The target is a DUF2383 domain-containing protein from Alphaproteobacteria.

Target sequence: MTTTNFSQLLLVALDDLREGRRSLACRMQKVAVATNDAVTRETFRTLITRSNEEANILGQMLGDPDGKPNLWANGIMDDALRDVASTAQGRVRDVAVIGAIRKFLAADIVSLETAIALDQYEGAAKNQALNAFRQQARDTDHLLRERLAELTRSLAGE

Starting minibinder sequence: MSDDDEKTEKILVAVIAPLSFLGIKLAFLASAGEKDSKEFKKALKLFEKYLKIAKKLAKKSPSGKKIVKSQAKQVKSILKS

The predicted pose of the binder on its target:
């Protein structure tokens, strides 16, 4: 069945956001336990809890428990787990997984902005919630960006 | 960053989690037209409690201050809508 209007596309976008959160929450524990930097590890654990809650809210918006796989989310989390498997524990792994999760957040922010625009066109009923999700993603990215800078300062200039 | 500062930063991140959750919940309830509900009022009261704690923890954390301000601004915007 072809998506032919913005109302249908909004439902697709919301499902994609929900399934991305489910993919991250399901697989992020392995990334978090492998992370050496305590601030980064706590940020990842917080992201698990938040992603589960946001997925629940998106499910309530959709009214449908079933979803389709989020291909970009699965691919990015596959890369993150590969980074865990292929790096030595410590700052090298921490930097690798920060980069991977920041890619997830960047893609998610793009997806959120699309959903927000569609929702605005459709009457803005979900806009406050979607904007909150976007801000949470931006804040998490900011934390991780600052940790990346801190972790690489020692590597670069010692 | 000292060991004490990193420990404070970790605790701050852990306190930001309930702020984030409550902010999301307030946004969802507002979208649903439930700003006058008992659930909204209860969540707002808890949000304000955690916000005070997070502000104290963030005193020496520039990134923490930015996030705490962002959380407060988001909820303030919800209340005005």
């Amino acid at each position: 069945m072809t998506t032919t209007n913005f109302s249908q596309l909004l439902l697709v976008a919301l499902d994609d956001l929900r399934e991305g959160r489910r993919s991250l929450a399901c697989r992020m524990q392995k990334v978090a336990v492998a992370t050496n930097d305590a601030v980064t590890r706590e940020t990842f654990r917080t992201l698990i809890t938040r992603s589960n809650e946001e997925a629940n809210i998106l499910g309530q918006m959709l009214g449908d428990p079933d979803g389709k796989p989020n291909l970009w989310a699965n691919g990015i989390m596959d890369d993150a787990l590969r980074d865990v498997a292929s790096t030595a524990q410590g700052r090298v792994r921490d930097v690798a997984v920060i980069g991977a999760i920041r890619k997830f957040l960047a893609a998610d922010i793009v997806s959120l902005e699309t959903a927000i625009a569609l929702d605005q066109y459709e009457g803005a009923a979900k806009n406050q919630a979607l904007n909150a999700f976007r801000q949470q993603a931006r804040d998490t990215d900011h934390l991780l960006r600052e940790r990346l800078a801190e972790l690489t300062r020692s590597l670069a200039g010692e | 960053m000292s060991d004490d500062d990193e420990k404070t930063e970790k605790i701050l991140v852990a306190v930001i989690a309930p702020l984030s959750f409550l902010g999301i919940k307030l946004a969802f309830l507002a979208s649903a037209g439930e700003k006058d509900s008992k659930e909204f009022k209860k969540a707002l009261k808890l949000f304000e409690k955690y916000l005070k704690i997070a502000k104290k923890l963030a005193k020496k954390s520039p990134s923490g201050k930015k996030i705490v301000k962002s959380q407060a601004k988001q909820v303030k915007s919800i209340l005005k809508s």

All structures and binding effects described here are model predictions, and none has been measured in an experiment.

The first step makes S63T and Q74K in binder helix 3, where Ser63 rests against the target's Glu146 and Gln74 against its Ala132. The pair is predicted to disfavor binding, so the starting design remains the baseline. Thr63 adds contact with the target's His142 and Leu143, and Lys74 stays on Ala132. However, binder Ser70 loses its hydrogen bonds to target Gln135 and Asp139, which may outweigh the added packing.

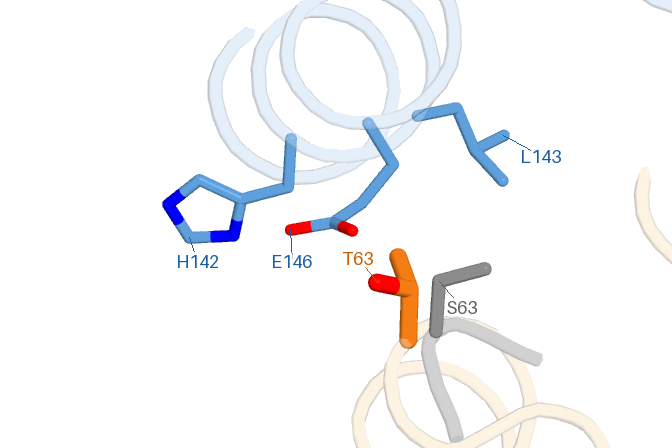
S63T beside His142, Leu143 and Glu146, with the old side chain gray, the new one orange and target residues blue. These views use one predicted model apiece and draw its polar contacts as dashes; the text counts only contacts that most of the models share.

The next step combines A14F, at a helix 1 alanine touching target Glu42, with Q74R, opposite target Ala132. In simulations of the complex, this variant binds far less favorably than the baseline. Neither new side chain can be placed reliably. Crowding by the phenylalanine ring is plausible, but there are no contacts to confirm it.

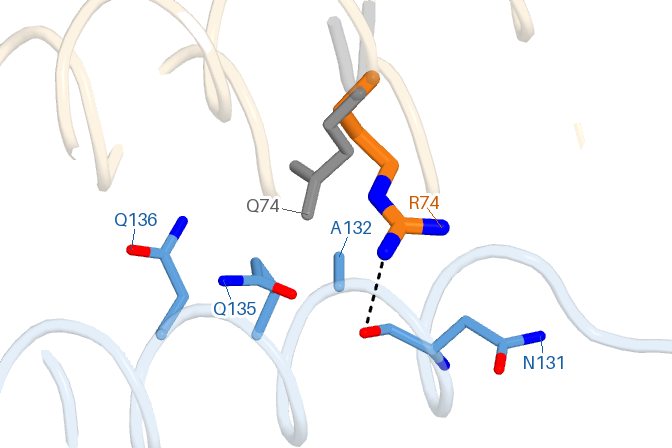
Q74R with the target's Asn131, Ala132, Gln135 and Gln136.

S20Q and F28Y change helix 1, where Ser20 hydrogen-bonds to target Gln136 and Phe28 lies against target Ile57 and Gln60. Per the model, the pair probably enhances recognition, and it enters the baseline. Gln20 hydrogen-bonds to target Arg50 and holds Gln136 through packing and a backbone hydrogen bond. Tyr28 keeps the Ile57 contact and adds a hydrogen bond to Gln60. The longer amide, the added hydroxyl or both could account for the gain.

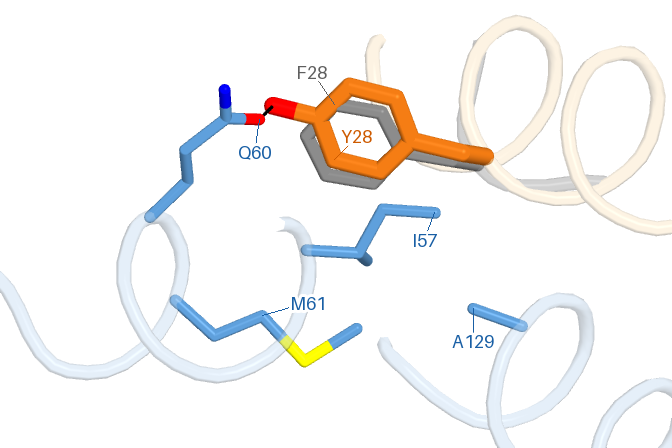
F28Y with the target's Ile57, Gln60, Met61 and Ala129.

A27N replaces an alanine touching target Gln128, and S63N the serine against target Glu146. If you make both substitutions, predicted binding goes down sharply. Asn27 also reaches target Ala132, and Asn63 hydrogen-bonds to target His142 and Glu146. Meanwhile binder Gln74 leaves Ala132 and binder Ser81 loses its bond to Gln128, suggesting that the new contacts displace existing ones.

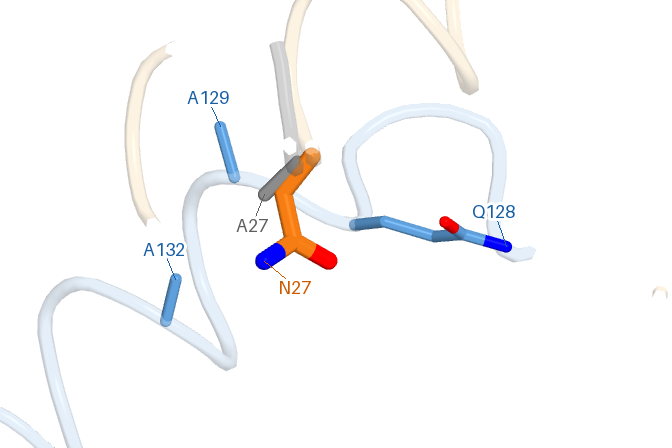
A27N with the target's Gln128, Ala129 and Ala132.

Y28N and Q71H come next. Binder Tyr28 contacts target Ile57 and Gln60, while binder Gln71 hydrogen-bonds to target Gln136 and Asp139. These substitutions in the binding region strongly disfavor modelled binding. Asn28 keeps Ile57 but not Gln60, His71 only grazes its partners, and binder Gln20 loses its bond to target Arg50. The thinner hydrogen-bond network is a likely cause.

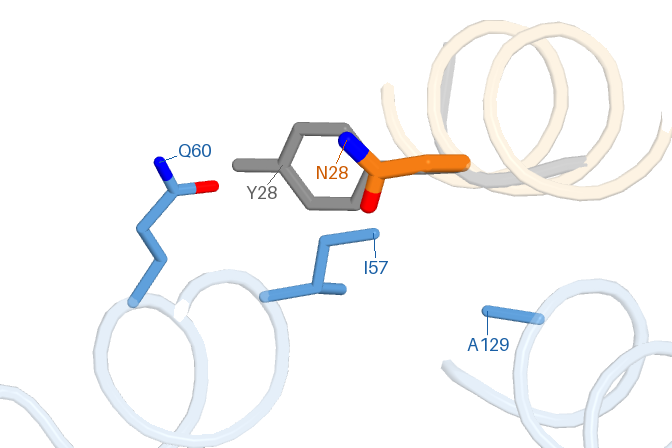
Y28N with the target's Ile57, Gln60 and Ala129.

M1L changes the binder's first residue, which brushes target Arg147 and Glu150, and Q20N shortens the amide linking target Arg50 and Gln136. The simulated variant binds much less favorably than the baseline. Leu1 settles against Glu150, and Asn20 bonds to Gln136 but no longer contacts Arg50. With one methylene fewer, asparagine is probably too short to span the gap, though its effect is not separated from that of M1L.

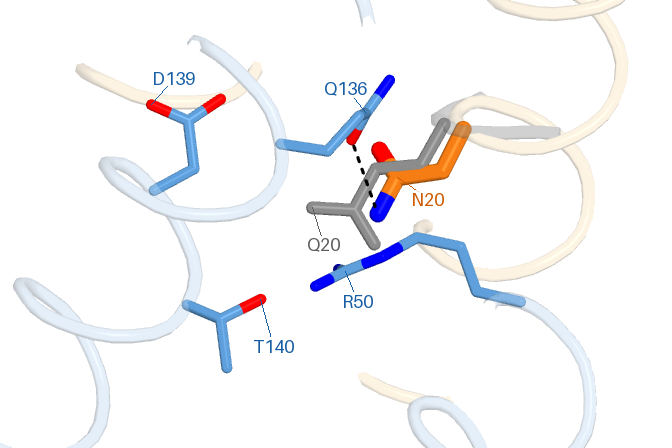
Q20N with the target's Arg50, Gln136, Asp139 and Thr140.

I24D puts an acid in place of the binder isoleucine nestled among target Arg50, Glu54, Phe133 and Gln136. According to the model, this probably improves recognition, and it is carried forward. Asp24 still lies against Glu54, Phe133 and Gln136, and now hydrogen-bonds to Gln136. In this largely polar patch, the bond apparently outweighs repulsion from Glu54, perhaps helped by the positive charge of Arg50 nearby.

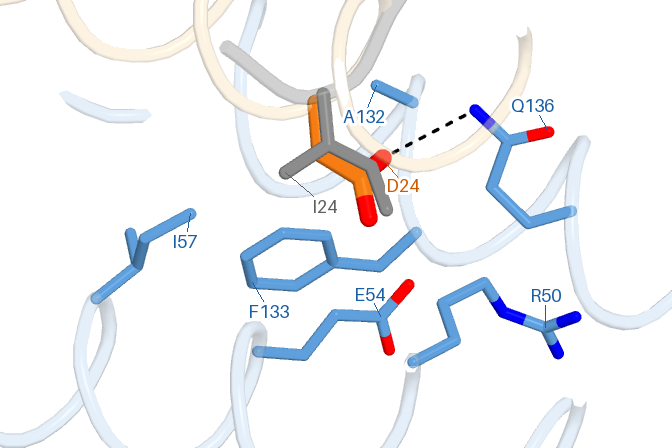
I24D amid the target's Arg50, Glu54, Phe133 and Gln136.

Q20S and D24M replace two binder residues that hydrogen-bond to target Gln136, with Gln20 also holding target Arg50. Make these together and computed binding falls steeply. Ser20 bonds only to Gln136, while Met24 packs much as isoleucine did, without aspartate's hydrogen bond. Binder Ser70 and Gln71 also lose their bonds to target Asp139. Nonpolar packing seems a poor exchange for these polar links.

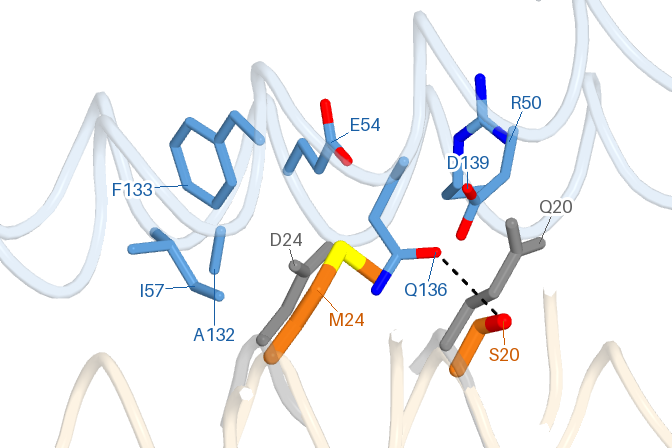
D24M and Q20S with the target's Arg50, Glu54, Phe133, Gln136 and Asp139.

Q20H puts a ring in place of the glutamine bridging target Arg50 and Gln136. It comes with S63K, at a serine now only skimming target His142, Leu143 and Glu146. The pair is predicted to disfavor binding heavily. No dependable bound arrangement emerges, so contacts cannot explain the loss.

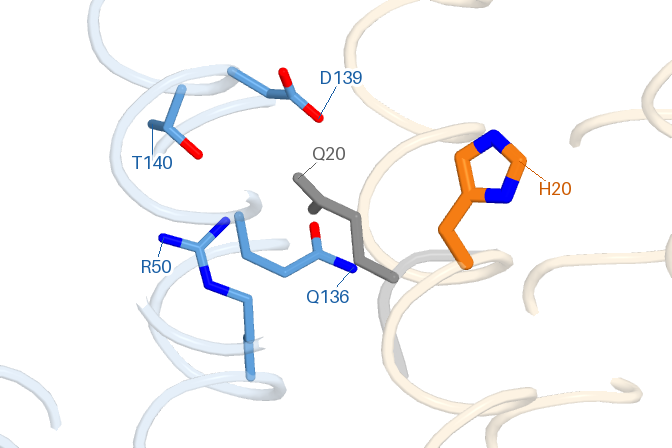
Q20H with the target's Arg50, Gln136, Asp139 and Thr140.

V13W enlarges a helix 1 valine that sits against target Glu42 and Thr43. In simulations, the variant binds far less favorably than the baseline. Trp13 finds no stable partner, binder Lys10 leaves Glu42, and binder Gln20 loses its bond to target Arg50. The indole is probably too large for this site and shifts the helix.

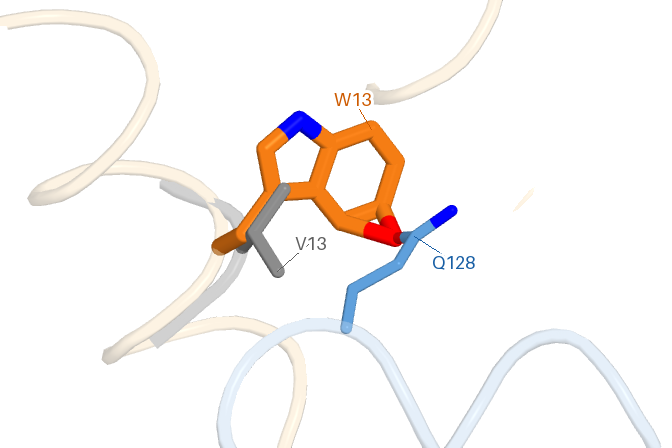
V13W with the target's Gln128, showing the old binder laid onto the new pose.

S70T adds a methyl group to the helix 3 serine that hydrogen-bonds to target Asp139. Per the model, it probably leaves recognition intact, and the baseline keeps serine. Thr70 lies against target Gln135 and Asp139 without that bond, and binder Ile67 gains contact with target His142. The packing may roughly repay the lost bond.

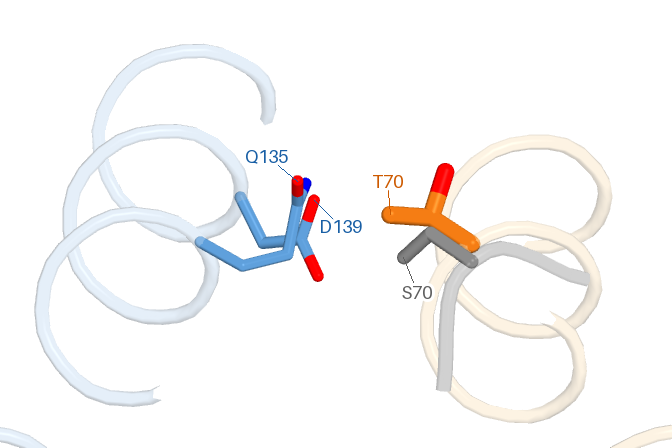
S70T with the target's Gln135 and Asp139.

E6D shortens a binder glutamate that forms a salt bridge with target Arg147 and sits near the like-charged target Asp37. If you make this substitution, predicted binding stays about level, and Glu6 is retained. Asp6 has the same attractive and repulsive partners, so side-chain length appears to matter little here.

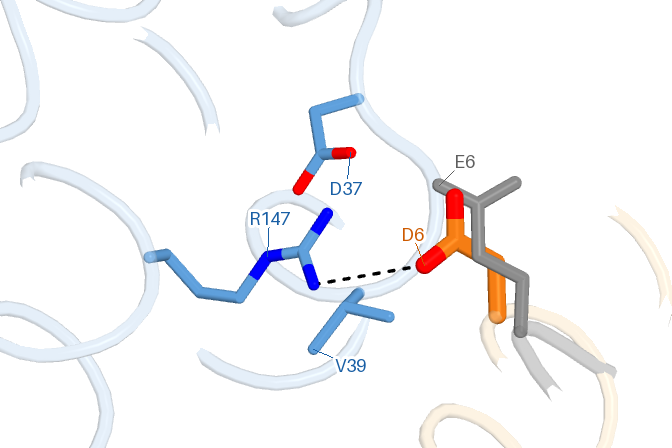
E6D with the target's Asp37, Val39 and Arg147.

A27L enlarges the alanine against target Gln128, while S70A removes the hydroxyl bonded to target Asp139. Together they strongly disfavor computed binding. The model cannot settle on a placement. Both larger residues tried at binder position 27 appear in poor variants, which hints at limited room, although neither is tested alone.

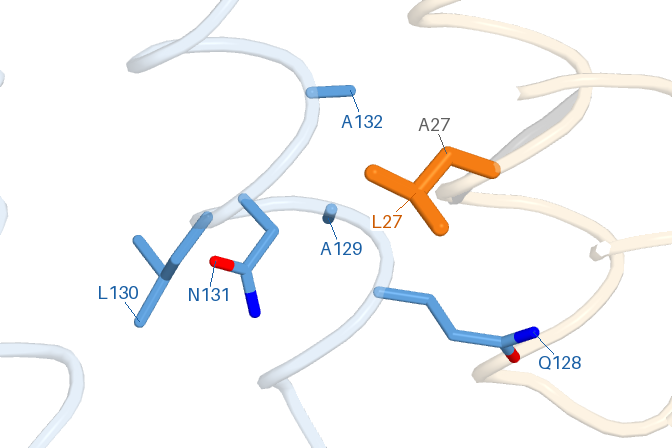
A27L with the target's Gln128 through Ala132, showing the variant laid onto the earlier design's pose.

Y28M removes the ring that now contacts target Ile57, Gln60 and Met61, and A30L enlarges an alanine that grazes target Gln128. The modelled variant binds much less favorably than the baseline. Its position on the target is uncertain. Losing tyrosine's flat surface and its bond to Gln60 could contribute, as with Y28N.

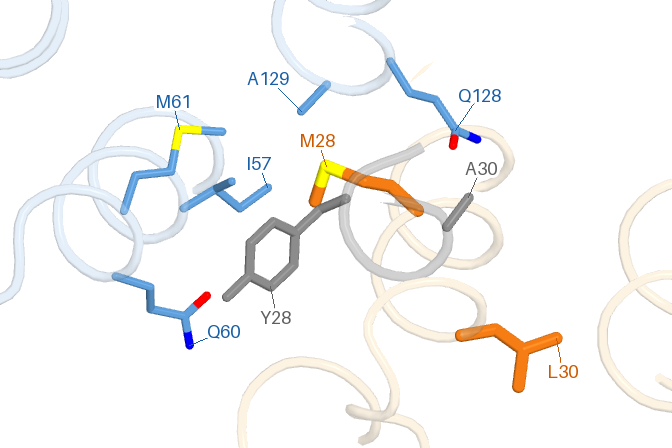
Y28M and A30L with the target's Ile57, Gln60, Met61, Gln128 and Ala129.

Q20V replaces the amide between target Arg50 and Gln136, and I67N the isoleucine lying against target Asp139 and Leu143. The model indicates that the pair probably impairs recognition severely. It yields no trustworthy contacts, leaving open whether the loss of a polar bridge or of a hydrophobic side chain matters more.

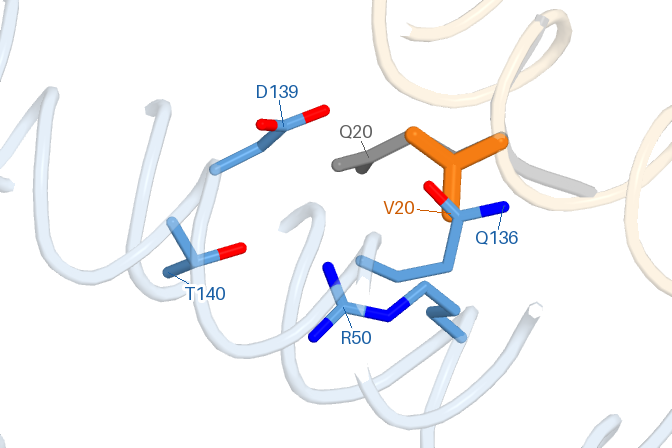
Q20V with the target's Arg50, Gln136, Asp139 and Thr140, showing the variant laid onto the earlier design's pose.

A17L and F21T alter neighboring turns of helix 1, where Ala17 touches target Thr46 and Phe21 touches target Glu53. With both made, predicted binding goes up, and the pair joins the baseline. Leu17 extends across target Thr46, Thr49 and Arg50, while Thr21 keeps Glu53 and also meets Arg50. Binder Ser70 regains its bond to target Gln135, though binder Ser31 loses its bond to the backbone of target Ala129. Moving bulk along the helix may improve the fit around Arg50.

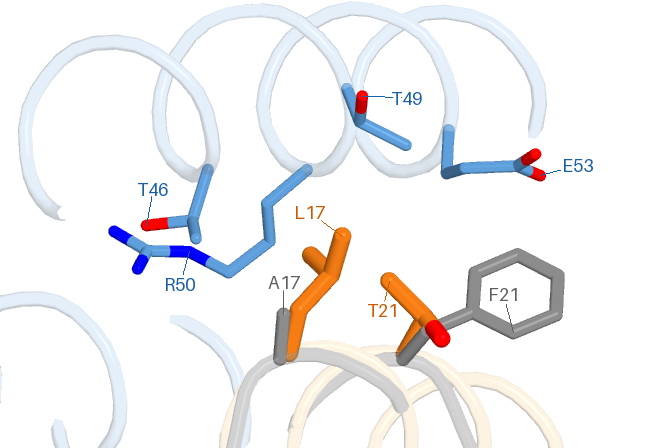
A17L and F21T with the target's Thr46, Thr49, Arg50 and Glu53.

Q20L swaps the glutamine bonded to target Arg50 and Gln136 for a nonpolar residue of similar size, and A30V enlarges the alanine near target Gln128. The combination is expected to disfavor binding greatly and is not kept. Leu20 retains packing and the backbone bond to Gln136 but loses the hydrogen bond to Arg50, while Val30 remains peripheral. Binder Leu17 and Thr21 also lose Arg50, suggesting that glutamine helps position this arginine for its neighbors.

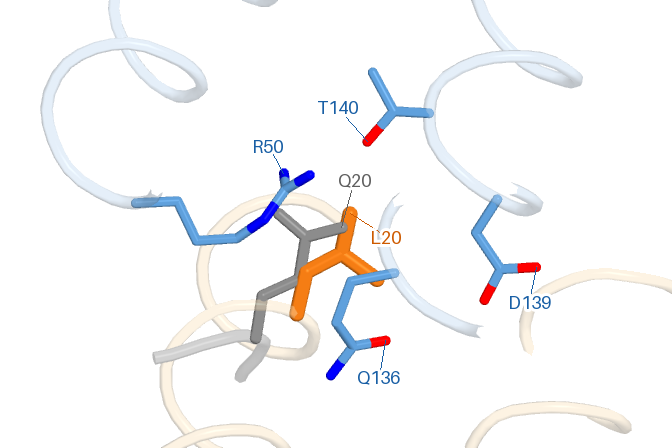
Q20L with the target's Arg50, Gln136, Asp139 and Thr140.

The best design carries A17L, S20Q, F21T, I24D and F28Y. It is predicted to bind far better than the starting design, and its interface is modelled with confidence.

Final sequence: MSDDDEKTEKILVAVILPLQTLGDKLAYLASAGEKDSKEFKKALKLFEKYLKIAKKLAKKSPSGKKIVKSQAKQVKSILKS

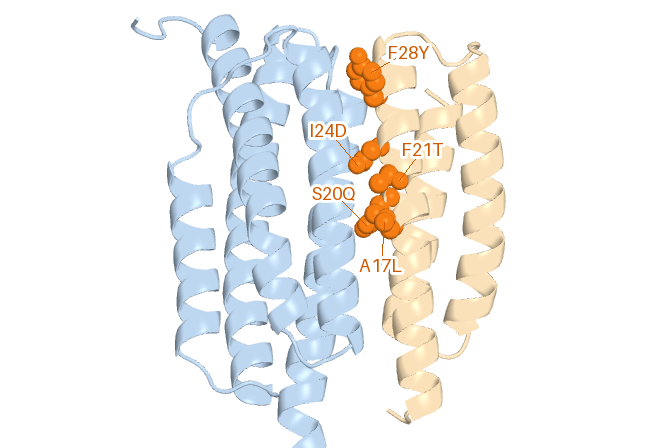
The final complex, with the target pale blue, the binder pale orange and side chains that differ from the start shown as orange spheres.

The predictions favor a binder with a polar center on helix 1: glutamine at position 20 to bridge the target's Arg50 and Gln136, and aspartate at 24 to hydrogen-bond to Gln136. I24D is the only gain shown in isolation. Every replacement of Gln20 fares much worse, though always alongside another substitution. Around this center, the predictions favor leucine at 17 paired with threonine at 21 to pack around Arg50, and tyrosine at 28 against the target's Ile57, Gln60 and Met61.

On helix 3, the favored design keeps hydrophobic Ile67 against target Leu143, with Ser70 and Gln71 hydrogen-bonding to target Asp139. Threonine is tolerated at binder position 70, as is either acid at 6. The predictions argue against a side chain as bulky as tryptophan at 13. Less certainly, because the evidence comes from pairs, they also argue against enlarging the alanines at 14, 27 and 30, removing the ring at 28, or replacing Ser63 or Gln74.